Designing a minibinder for a Verrucomicrobiota host attachment protein

The target is a host attachment protein from a Verrucomicrobiota bacterium.

Target sequence: MAHLLIVADRGNVKAYTVQKNPAHGRTAVLVDQLQFTEAHQRYQDQLTDQAGAFPKGDSAGQGNGIAERQTMETEKDARLFHRVGQAITEIVSRHQPLRWSVAIPAEINPHILQHVPSKLRESLRDNLKHDYVKTPASELLKRFGVE

Starting binder sequence: SLRFEFTVSVEELAGDEELLKRFVREFLRYLERVVRSVRGRRAYRRLARSLESFRRMYRALMRDVRRGEADLDDYRFFYKKMKKRKRLFRRFAQ

Predicted complex (target, then binder):
């Protein structure tokens, strides 16, 4: 496997191999994927239940509830980014490609990739700041510049 | 000081598997000698990790070379990573 293409966002990781077909040239073939919806839903459910459990108060009580929810969202994001980075690490380690490329939305890209060991990042070809999780496999080669 | 000269092009390596193997064997000997010569735990770890990563990439390349599936882009990527390691290791070579 010479090139692994990884696309990820907050809740999804997909990995494709670039394969050569004498009749059709190169194609992107899905070989791995993960989804983290259960963990995300559980935290949202916990926040909803916790907000409903707090006694109603004046504007001071409301302000405290908002700050506590923002802190939990930040901690939830950090745990999610760690898990996505671990998933990328496991996929790259399992497939052992010569090179790999990744697309992750710009706002979360560095927060996820910091969890990928430097020894794997040394074989990273391209780091694209896009959400290609929903991009059809037939378009990924153009997006990664590997047609 | 320990030096290593790149005397072959990427196209030459792509066209001759035995040349590729001999060149990489000599390059690995160079990298290994630099690792053995450094003092300091942090420098050793940095170079040892880079050497491990390079060996991994070489195994991945050779997997495709032996199947006749490697193309010039694969060799260009690998050659670029050899040059990067030459530059890094040269800084620690005496």
């Amino acid at each position: 496997m010479a090139h692994l293409l990884i696309v990820a966002d907050r809740g999804n990781v997909k990995a494709y191999t670039v394969q050569k077909n004498p009749a059709h040239g190169r194609t992107a073939v899905l070989v791995d994927q993960l989804q983290f919806t259960e963990a995300h839903q559980r935290y949202q459910d916990q926040l909803t239940d916790q907000a409903g459990a707090f006694p109603k108060g004046d504007s001071a009580g409301q302000g405290n509830g908002i700050a506590e929810r923002q802190t939990m969202e930040t901690e939830k994001d950090a745990r999610l980014f760690h898990r996505v980075g671990q998933a990328i690490t496991e996929i790259v380690s399992r497939h052992q490609p010569l090179r790999w490329s990744v697309a992750i939305p710009a706002e979360i890209n560095p927060h996820i990739l910091q969890h990928v060991p430097s020894k794997l990042r040394e074989s990273l070809r391209d780091n694209l700041k896009h959400d290609y999780v929903k991009t059809p496999a037939s378009e990924l080669l153009k997006r990664f510049g590997v047609e | 000081s320990l030096r290593f000269e790149f005397t072959v092009s990427v196209e030459e390596l792509a066209g001759d598997e035995e040349l590729l193997k001999r060149f990489v064997r000599e390059f690995l000997r160079y990298l290994e000698r630099v690792v053995r010569s450094v003092r300091g735990r942090r420098a050793y770890r940095r170079l040892a990790r880079s050497l491990e990563s390079f060996r991994r990439m070489y195994r991945a390349l050779m997997r495709d070379v032996r199947r006749g599936e490697a193309d010039l882009d694969d060799y260009r990527f690998f050659y670029k990573k050899m040059k990067k390691r030459k530059r890094l290791f040269r800084r620690f070579a005496q």

All structures and outcomes here are computed predictions, and none has been tested by experiment.

Problem 1. The binder's Ser53, in helix 3, hydrogen-bonds to the target's Glu122 and Lys119 backbone, while Leu88, in helix 4, makes no lasting contact. With Ser53→Gly and Leu88→Arg, should we expect the binder to improve?

Solution. Yes, improvement is expected, and both mutations are kept. Gly53 only grazes the target, but Arg88 forms a salt bridge with Glu122. The binder's Met57 and Arg85 also settle against Glu122, and its Glu52 against Lys119. The added charge pair and a closer fit could each contribute.

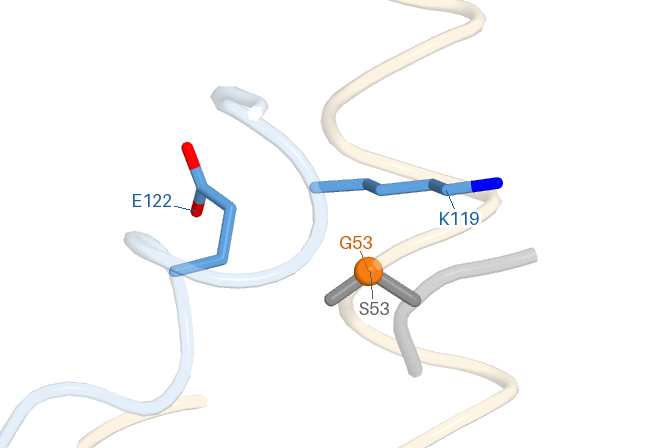
Ser53→Gly beside Lys119 and Glu122, with the old side chain gray, the new one orange and target residues blue. The close-ups each come from a single predicted structure, whose polar contacts are dashed; the text follows the consensus of the predictions, so the two can differ.

Problem 2. The binder's Asp64, in helix 3, now only brushes the target's Met1 and Ala2. Does Asp64→Glu give the target a stronger predicted partner than the best design so far?

Solution. Yes, a stronger partner is predicted, and Glu64 is kept. It hydrogen-bonds to the Met1 backbone and lies against both residues. The extra methylene probably gives the carboxylate the reach it lacked.

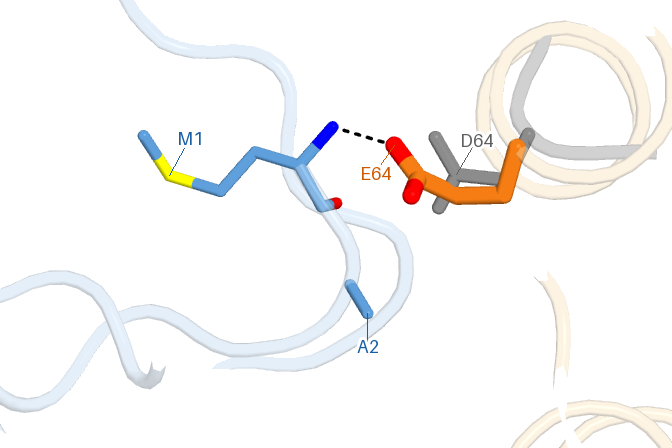
Asp64→Glu with the target's Met1 and Ala2.

Problem 3. Glu64 holds the target's Met1 and Ala2, and the binder's loop residue Asp71 forms salt bridges with Lys20 and Arg26. Is the Glu64→Leu, Asp71→Ala variant predicted to be affinity-enhancing, affinity-reducing or neutral?

Solution. Neutral in the prediction, so neither mutation is adopted. Leu64 loses the hydrogen bond but touches Met1, Ala2 and Leu98, while Ala71 loses the salt bridges. Either the new nonpolar contact offsets the losses, or those polar contacts matter little.

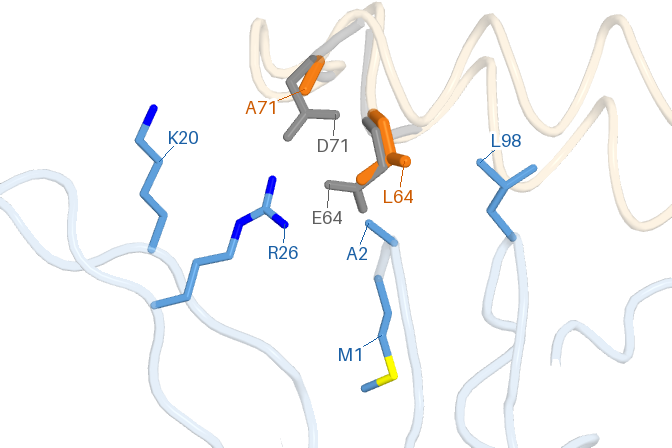
Glu64→Leu and Asp71→Ala with the target's Met1, Ala2, Lys20, Arg26 and Leu98.

Problem 4. The binder's Glu52, in helix 3, rests against the target's Lys119. Phe77, in helix 4, sits among Leu98, Arg99, Ser123 and Arg125. Tag the prediction for Glu52→Tyr with Phe77→Ala as better, worse or a tie.

Solution. Far worse, and the pair is dropped. No reliable bound arrangement emerges. Alanine likely leaves a hollow where the ring was, although Tyr52 may share the blame.

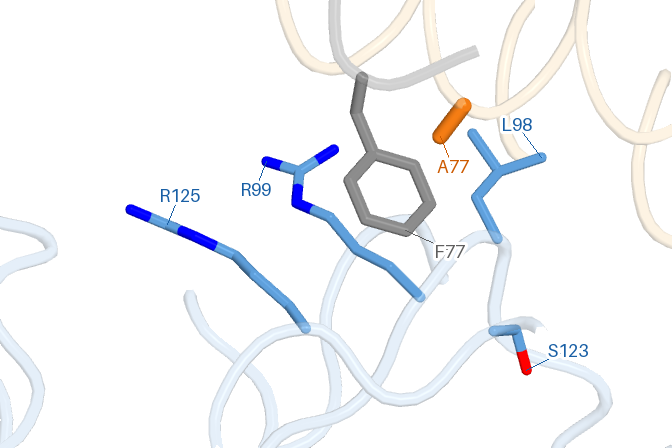
Phe77→Ala with the target's Leu98, Arg99, Ser123 and Arg125.

Problem 5. The binder's Arg56, in helix 3, touches the target's Leu120 and lies near the similarly charged Lys119. What is your best estimate: does Arg56→Glu strengthen, weaken or preserve binding?

Solution. It preserves binding, by this estimate, and Arg56 stays. Glu56 forms a salt bridge with Lys119 but leaves Leu120. The trade may cancel out, and exposed salt bridges often gain little over contact with water.

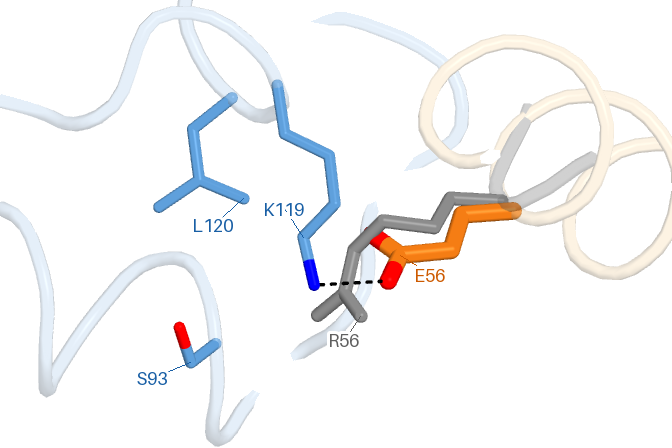
Arg56→Glu with the target's Ser93, Lys119 and Leu120.

Problem 6. The binder's Leu61, in helix 3, meets the target's Leu98, as does the Phe77 ring. Are Leu61→Met and Phe77→Arg together expected to increase affinity?

Solution. No; a large decrease is expected, with no dependable placement of the binder, and both are rejected. Arginine would bring positive charge between the target's Arg99 and Arg125, a plausible cause, though the effect of Met61 cannot be separated out.

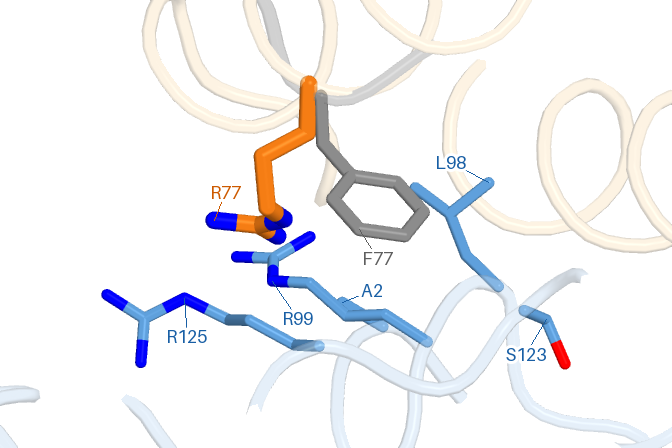
Phe77→Arg laid onto the earlier design's pose, with the target's Ala2, Leu98, Arg99, Ser123 and Arg125.

Problem 7. The binder's Asp71 pairs with the target's Lys20 and Arg26. Asp74, in helix 4, pairs with Arg99 and touches Leu98. If we introduce Asp71→Ile and Asp74→Ser, should we expect improvement?

Solution. No, expect a steep decline, so both aspartates stay. The complex cannot be modelled with confidence. The pair removes much of the negative charge facing this basic patch. Since the design with Ala71 held up, suspicion falls on losing Asp74 or on the bulk of Ile71.

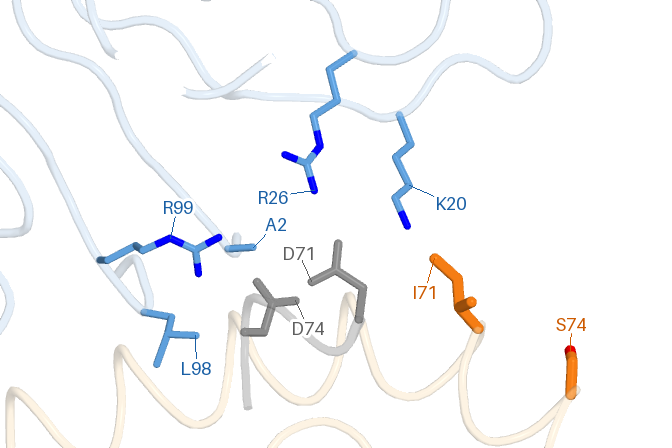
Asp74→Ser and Asp71→Ile laid onto the earlier design's pose, with the target's Ala2, Lys20, Arg26, Leu98 and Arg99.

Problem 8. The binder's Glu64 hydrogen-bonds to the target's Met1 backbone, and Lys81, in helix 4, to the Glu122 backbone. Would Glu64→Asp with Lys81→Tyr make a stronger predicted partner?

Solution. No, a much weaker one is predicted, with no trustworthy bound position, and it is discarded. The design from round 1 docked with Asp64 and differs from this variant only at position 81, which points to Tyr81. A rigid ring probably cannot stand in for lysine's flexible reach to the backbone.

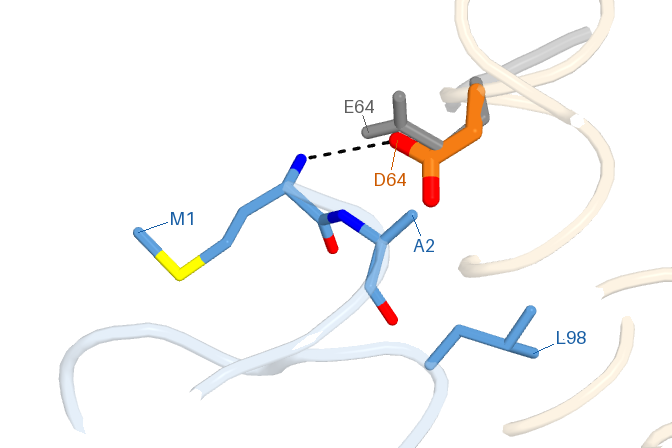
Glu64→Asp with the target's Met1, Ala2 and Leu98.

Problem 9. In the binder's helix 3, Glu52 leans on the target's Lys119 and Ala60 on Leu98. Classify the predicted effect of Glu52→His with Ala60→Trp as affinity-enhancing, affinity-reducing or neutral.

Solution. Strongly affinity-reducing in the prediction, and neither is kept. The binder finds no convincing seat on the target. Tryptophan may be too large for a spot that alanine already spans, but His52 could also be responsible.

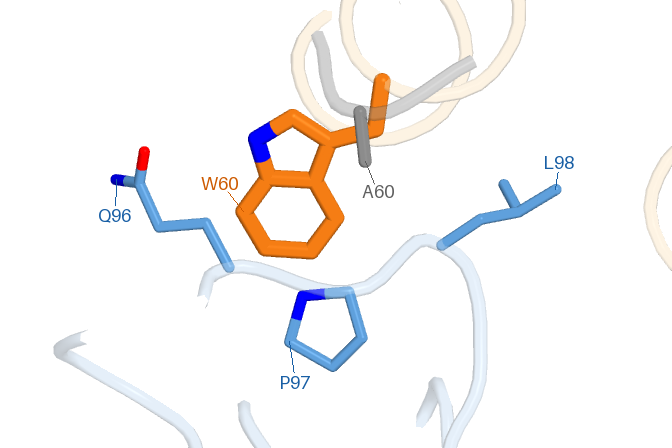
Ala60→Trp with the target's Gln96, Pro97 and Leu98.

Problem 10. The binder's Phe77 contacts the target's Leu98, Arg99, Ser123 and Arg125. Is Phe77→Asp predicted to be better, worse or a tie?

Solution. Far worse, so Phe77 stays. Asp77 touches only Arg99. This single mutation shows how much the model depends on the position. Despite the neighbouring arginines, the site appears to need a broad ring more than an opposite charge.

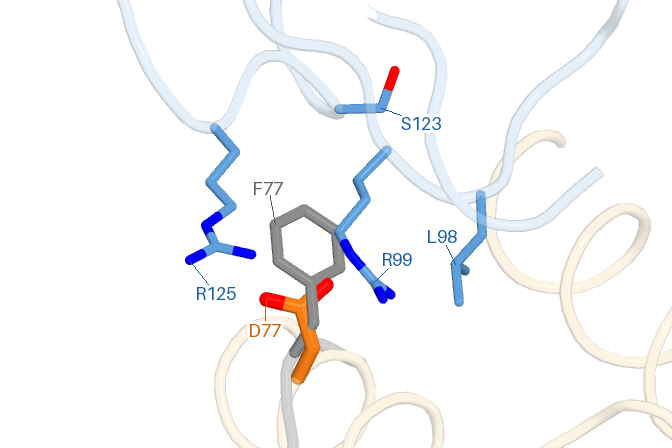
Phe77→Asp with the target's Leu98, Arg99, Ser123 and Arg125.

Problem 11. Along the binder's helix 4, Phe77 occupies the site by the target's Leu98, and Arg85 forms a salt bridge with Glu122. Would you estimate that Phe77→His with Arg85→Asp strengthens, weakens or preserves binding?

Solution. It weakens binding greatly, by this estimate, and is set aside. His77 reaches Leu98 and Arg99 but misses Ser123 and Arg125. Asp85 puts negative charge near Glu122, and the binder's Lys81 swaps its backbone hydrogen bond for a salt bridge there. The smaller, more polar ring and the repulsion may both hurt.

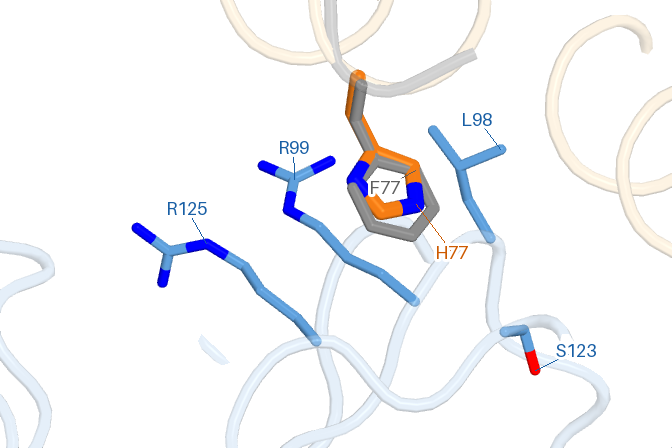
Phe77→His with the target's Leu98, Arg99, Ser123 and Arg125.

Problem 12. The binder's Arg49, in helix 3, skims the target's Ser118 and Lys119, while Arg85 pairs with Glu122. Are Arg49→Asp and Arg85→Met expected to increase affinity?

Solution. Yes, an increase is expected, and both join the best design so far. Asp49 hydrogen-bonds to Ser118, and the binder's Ser50 gains a hydrogen bond to Glu122, which Met85 hardly reaches. The new bonds may help, as may removing a positive charge near Lys119. Arg88 still pairs with Glu122, perhaps making Arg85 dispensable.

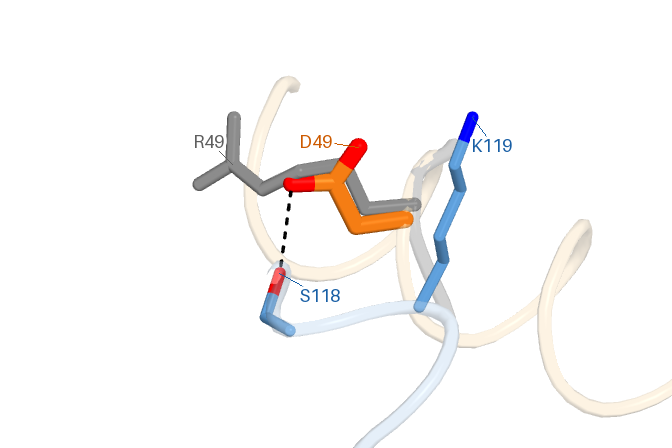
Arg49→Asp with the target's Ser118 and Lys119.

Problem 13. The binder's Arg56 lies against the target's Leu120, and Glu64 against Met1 and Ala2. Should we expect Arg56→Ile with Glu64→Lys to improve the binder?

Solution. No, expect a decline, and the pair is not kept. Ile56 touches Lys119 instead, Lys64 retains only Ala2, and the binder's Asp71 loses its salt bridge to Arg26. Position 56 has tolerated a charge reversal, so a lysine facing this basic part of the target is the likelier, though unproven, cause.

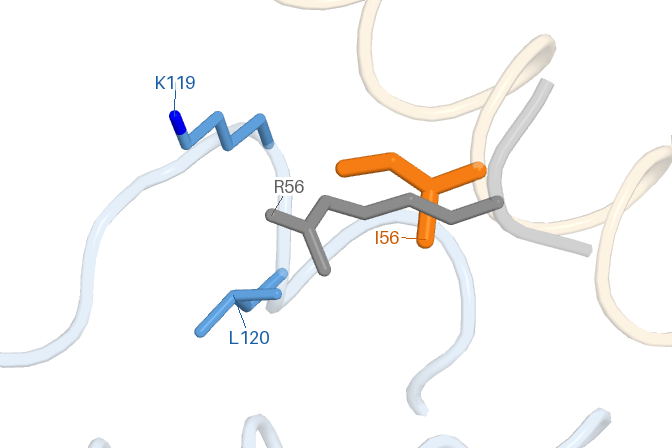
Arg56→Ile with the target's Lys119 and Leu120.

Problem 14. The binder's Ser50, in helix 3, hydrogen-bonds to the target's Glu122. Does Ser50→Tyr offer the target a stronger predicted partner?

Solution. No, an equivalent one is predicted, and Ser50 remains. Tyr50 rests against Glu122 without the hydrogen bond, suggesting that this position has room and does not depend on that bond.

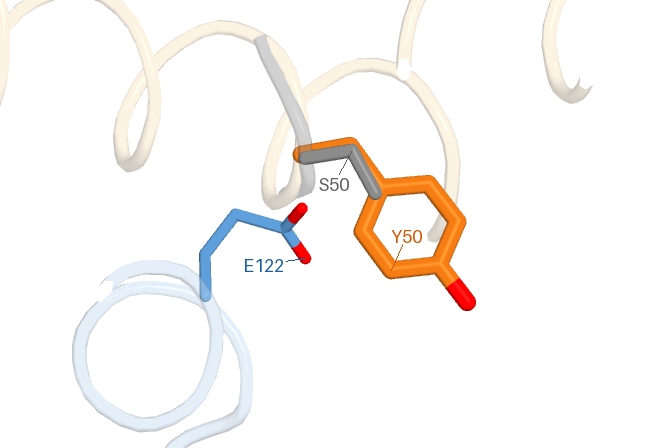
Ser50→Tyr with the target's Glu122.

Problem 15. The binder's Met57, in helix 3, covers the target's Glu122 and Ser123, while Asp71 pairs with Lys20 and Arg26. Is Met57→Leu with Asp71→Leu predicted to enhance affinity, reduce it or be neutral?

Solution. It is predicted to reduce affinity and is rejected. Leu57 touches Leu98 and Ser123 but leaves Glu122, and Leu71 only brushes Arg26. The binder's Asp49 and Ser50 lose their hydrogen bonds, and its Asp73 loses a salt bridge to Arg26. Such scattered losses suggest a shifted fit, which either mutation could cause.

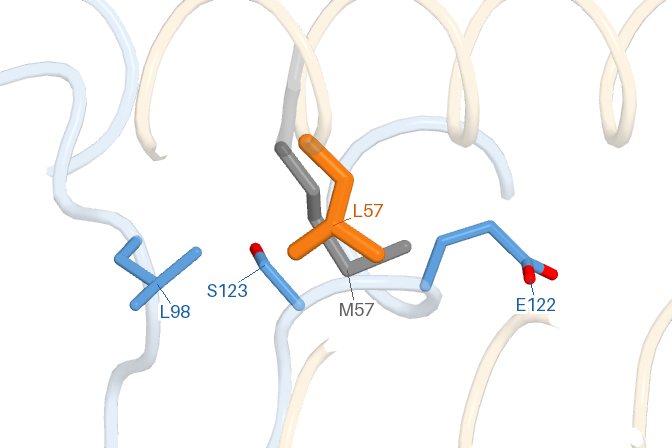
Met57→Leu with the target's Leu98, Glu122 and Ser123.

Problem 16. In the binder's helix 4, Asp73 pairs with the target's Arg26, and Phe77 lies among Leu98, Arg99, Ser123 and Arg125. Tag the prediction for Asp73→Glu with Phe77→Tyr as better, worse or a tie.

Solution. A tie, so the best design so far is unchanged. Glu73 keeps the salt bridge. Tyr77 keeps the contacts with Leu98, Arg99 and Arg125 and hydrogen-bonds to the Ser123 backbone. Retaining the six-membered aromatic ring probably explains the tolerance.

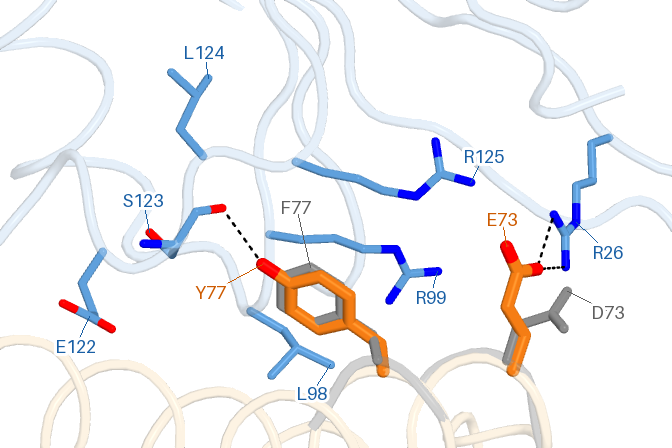
Phe77→Tyr and Asp73→Glu with the target's Arg26, Leu98, Arg99, Ser123 and Arg125.

Problem 17. The binder's Asp49 hydrogen-bonds to the target's Ser118. By your estimate, does Asp49→Asn strengthen, weaken or preserve binding?

Solution. It preserves binding, by this estimate, and Asp49 stays. Asn49 makes the same hydrogen bond, so negative charge seems unnecessary here.

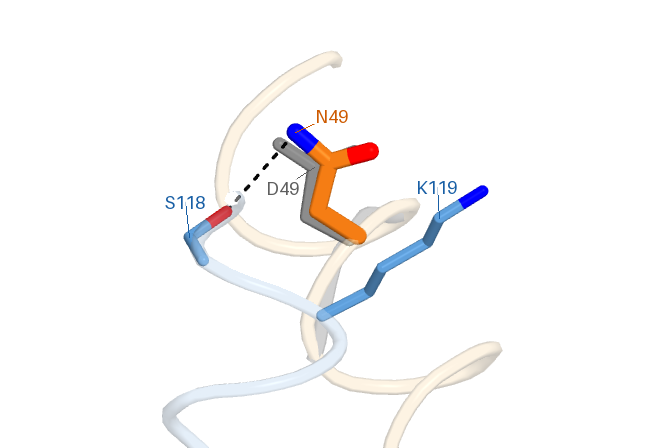
Asp49→Asn with the target's Ser118 and Lys119.

Problem 18. The binder's Asp71 forms salt bridges with the target's Lys20 and Arg26. Is Asp71→Asn expected to increase affinity?

Solution. No; no change is expected, and Asp71 stays. Asn71 makes only glancing contact with either residue. As with Ala71, the salt bridges appear expendable, possibly because the binder's Asp73 and Asp74 still face the basic patch.

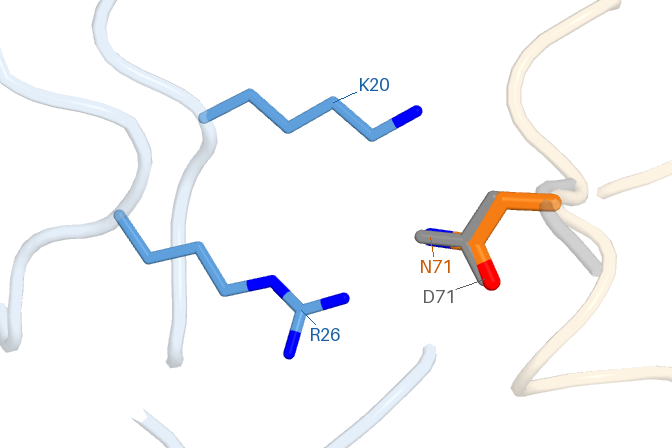
Asp71→Asn with the target's Lys20 and Arg26.

The best design overall comes from round 12 and carries Arg49→Asp, Ser53→Gly, Asp64→Glu, Arg85→Met and Leu88→Arg. It is predicted to be far better than the start, with a confidently modelled interface.

Final binder sequence: SLRFEFTVSVEELAGDEELLKRFVREFLRYLERVVRSVRGRRAYRRLADSLEGFRRMYRALMREVRRGEADLDDYRFFYKKMKKMKRRFRRFAQ

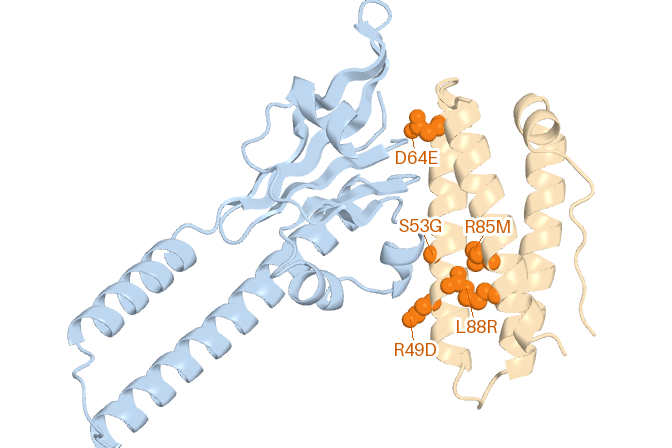
The final complex, with the target pale blue, the binder pale orange and side chains that differ from the start as orange spheres.

The predictions favor a binder anchored by phenylalanine or tyrosine at position 77, against the target's Leu98, Arg99, Ser123 and Arg125. Every variant with a smaller or charged residue there fares far worse. Around that anchor they favor keeping the binder's Ala60, Leu61 and Met57, although these were only changed in pairs. Glutamate outdoes aspartate at 64 in reaching the target's Met1 and Ala2, and leucine may serve as well.

The target's Lys20, Arg26 and Arg99 appear to suit acidic residues at binder positions 73 and 74, while 71 accepts a small neutral one. For the target's Glu122, the favored design offers Lys81 to the backbone and Arg88 to the side chain, with glycine nearby at 53. A short hydrogen-bonding residue at 49 suits Ser118, and positions 50 and 56 are forgiving. Tyrosine at 81 is best avoided. On the less certain evidence of paired mutations, so are rings at 52, bulk at 60, lysine at 64, large nonpolar residues at 71 and an acid at 85.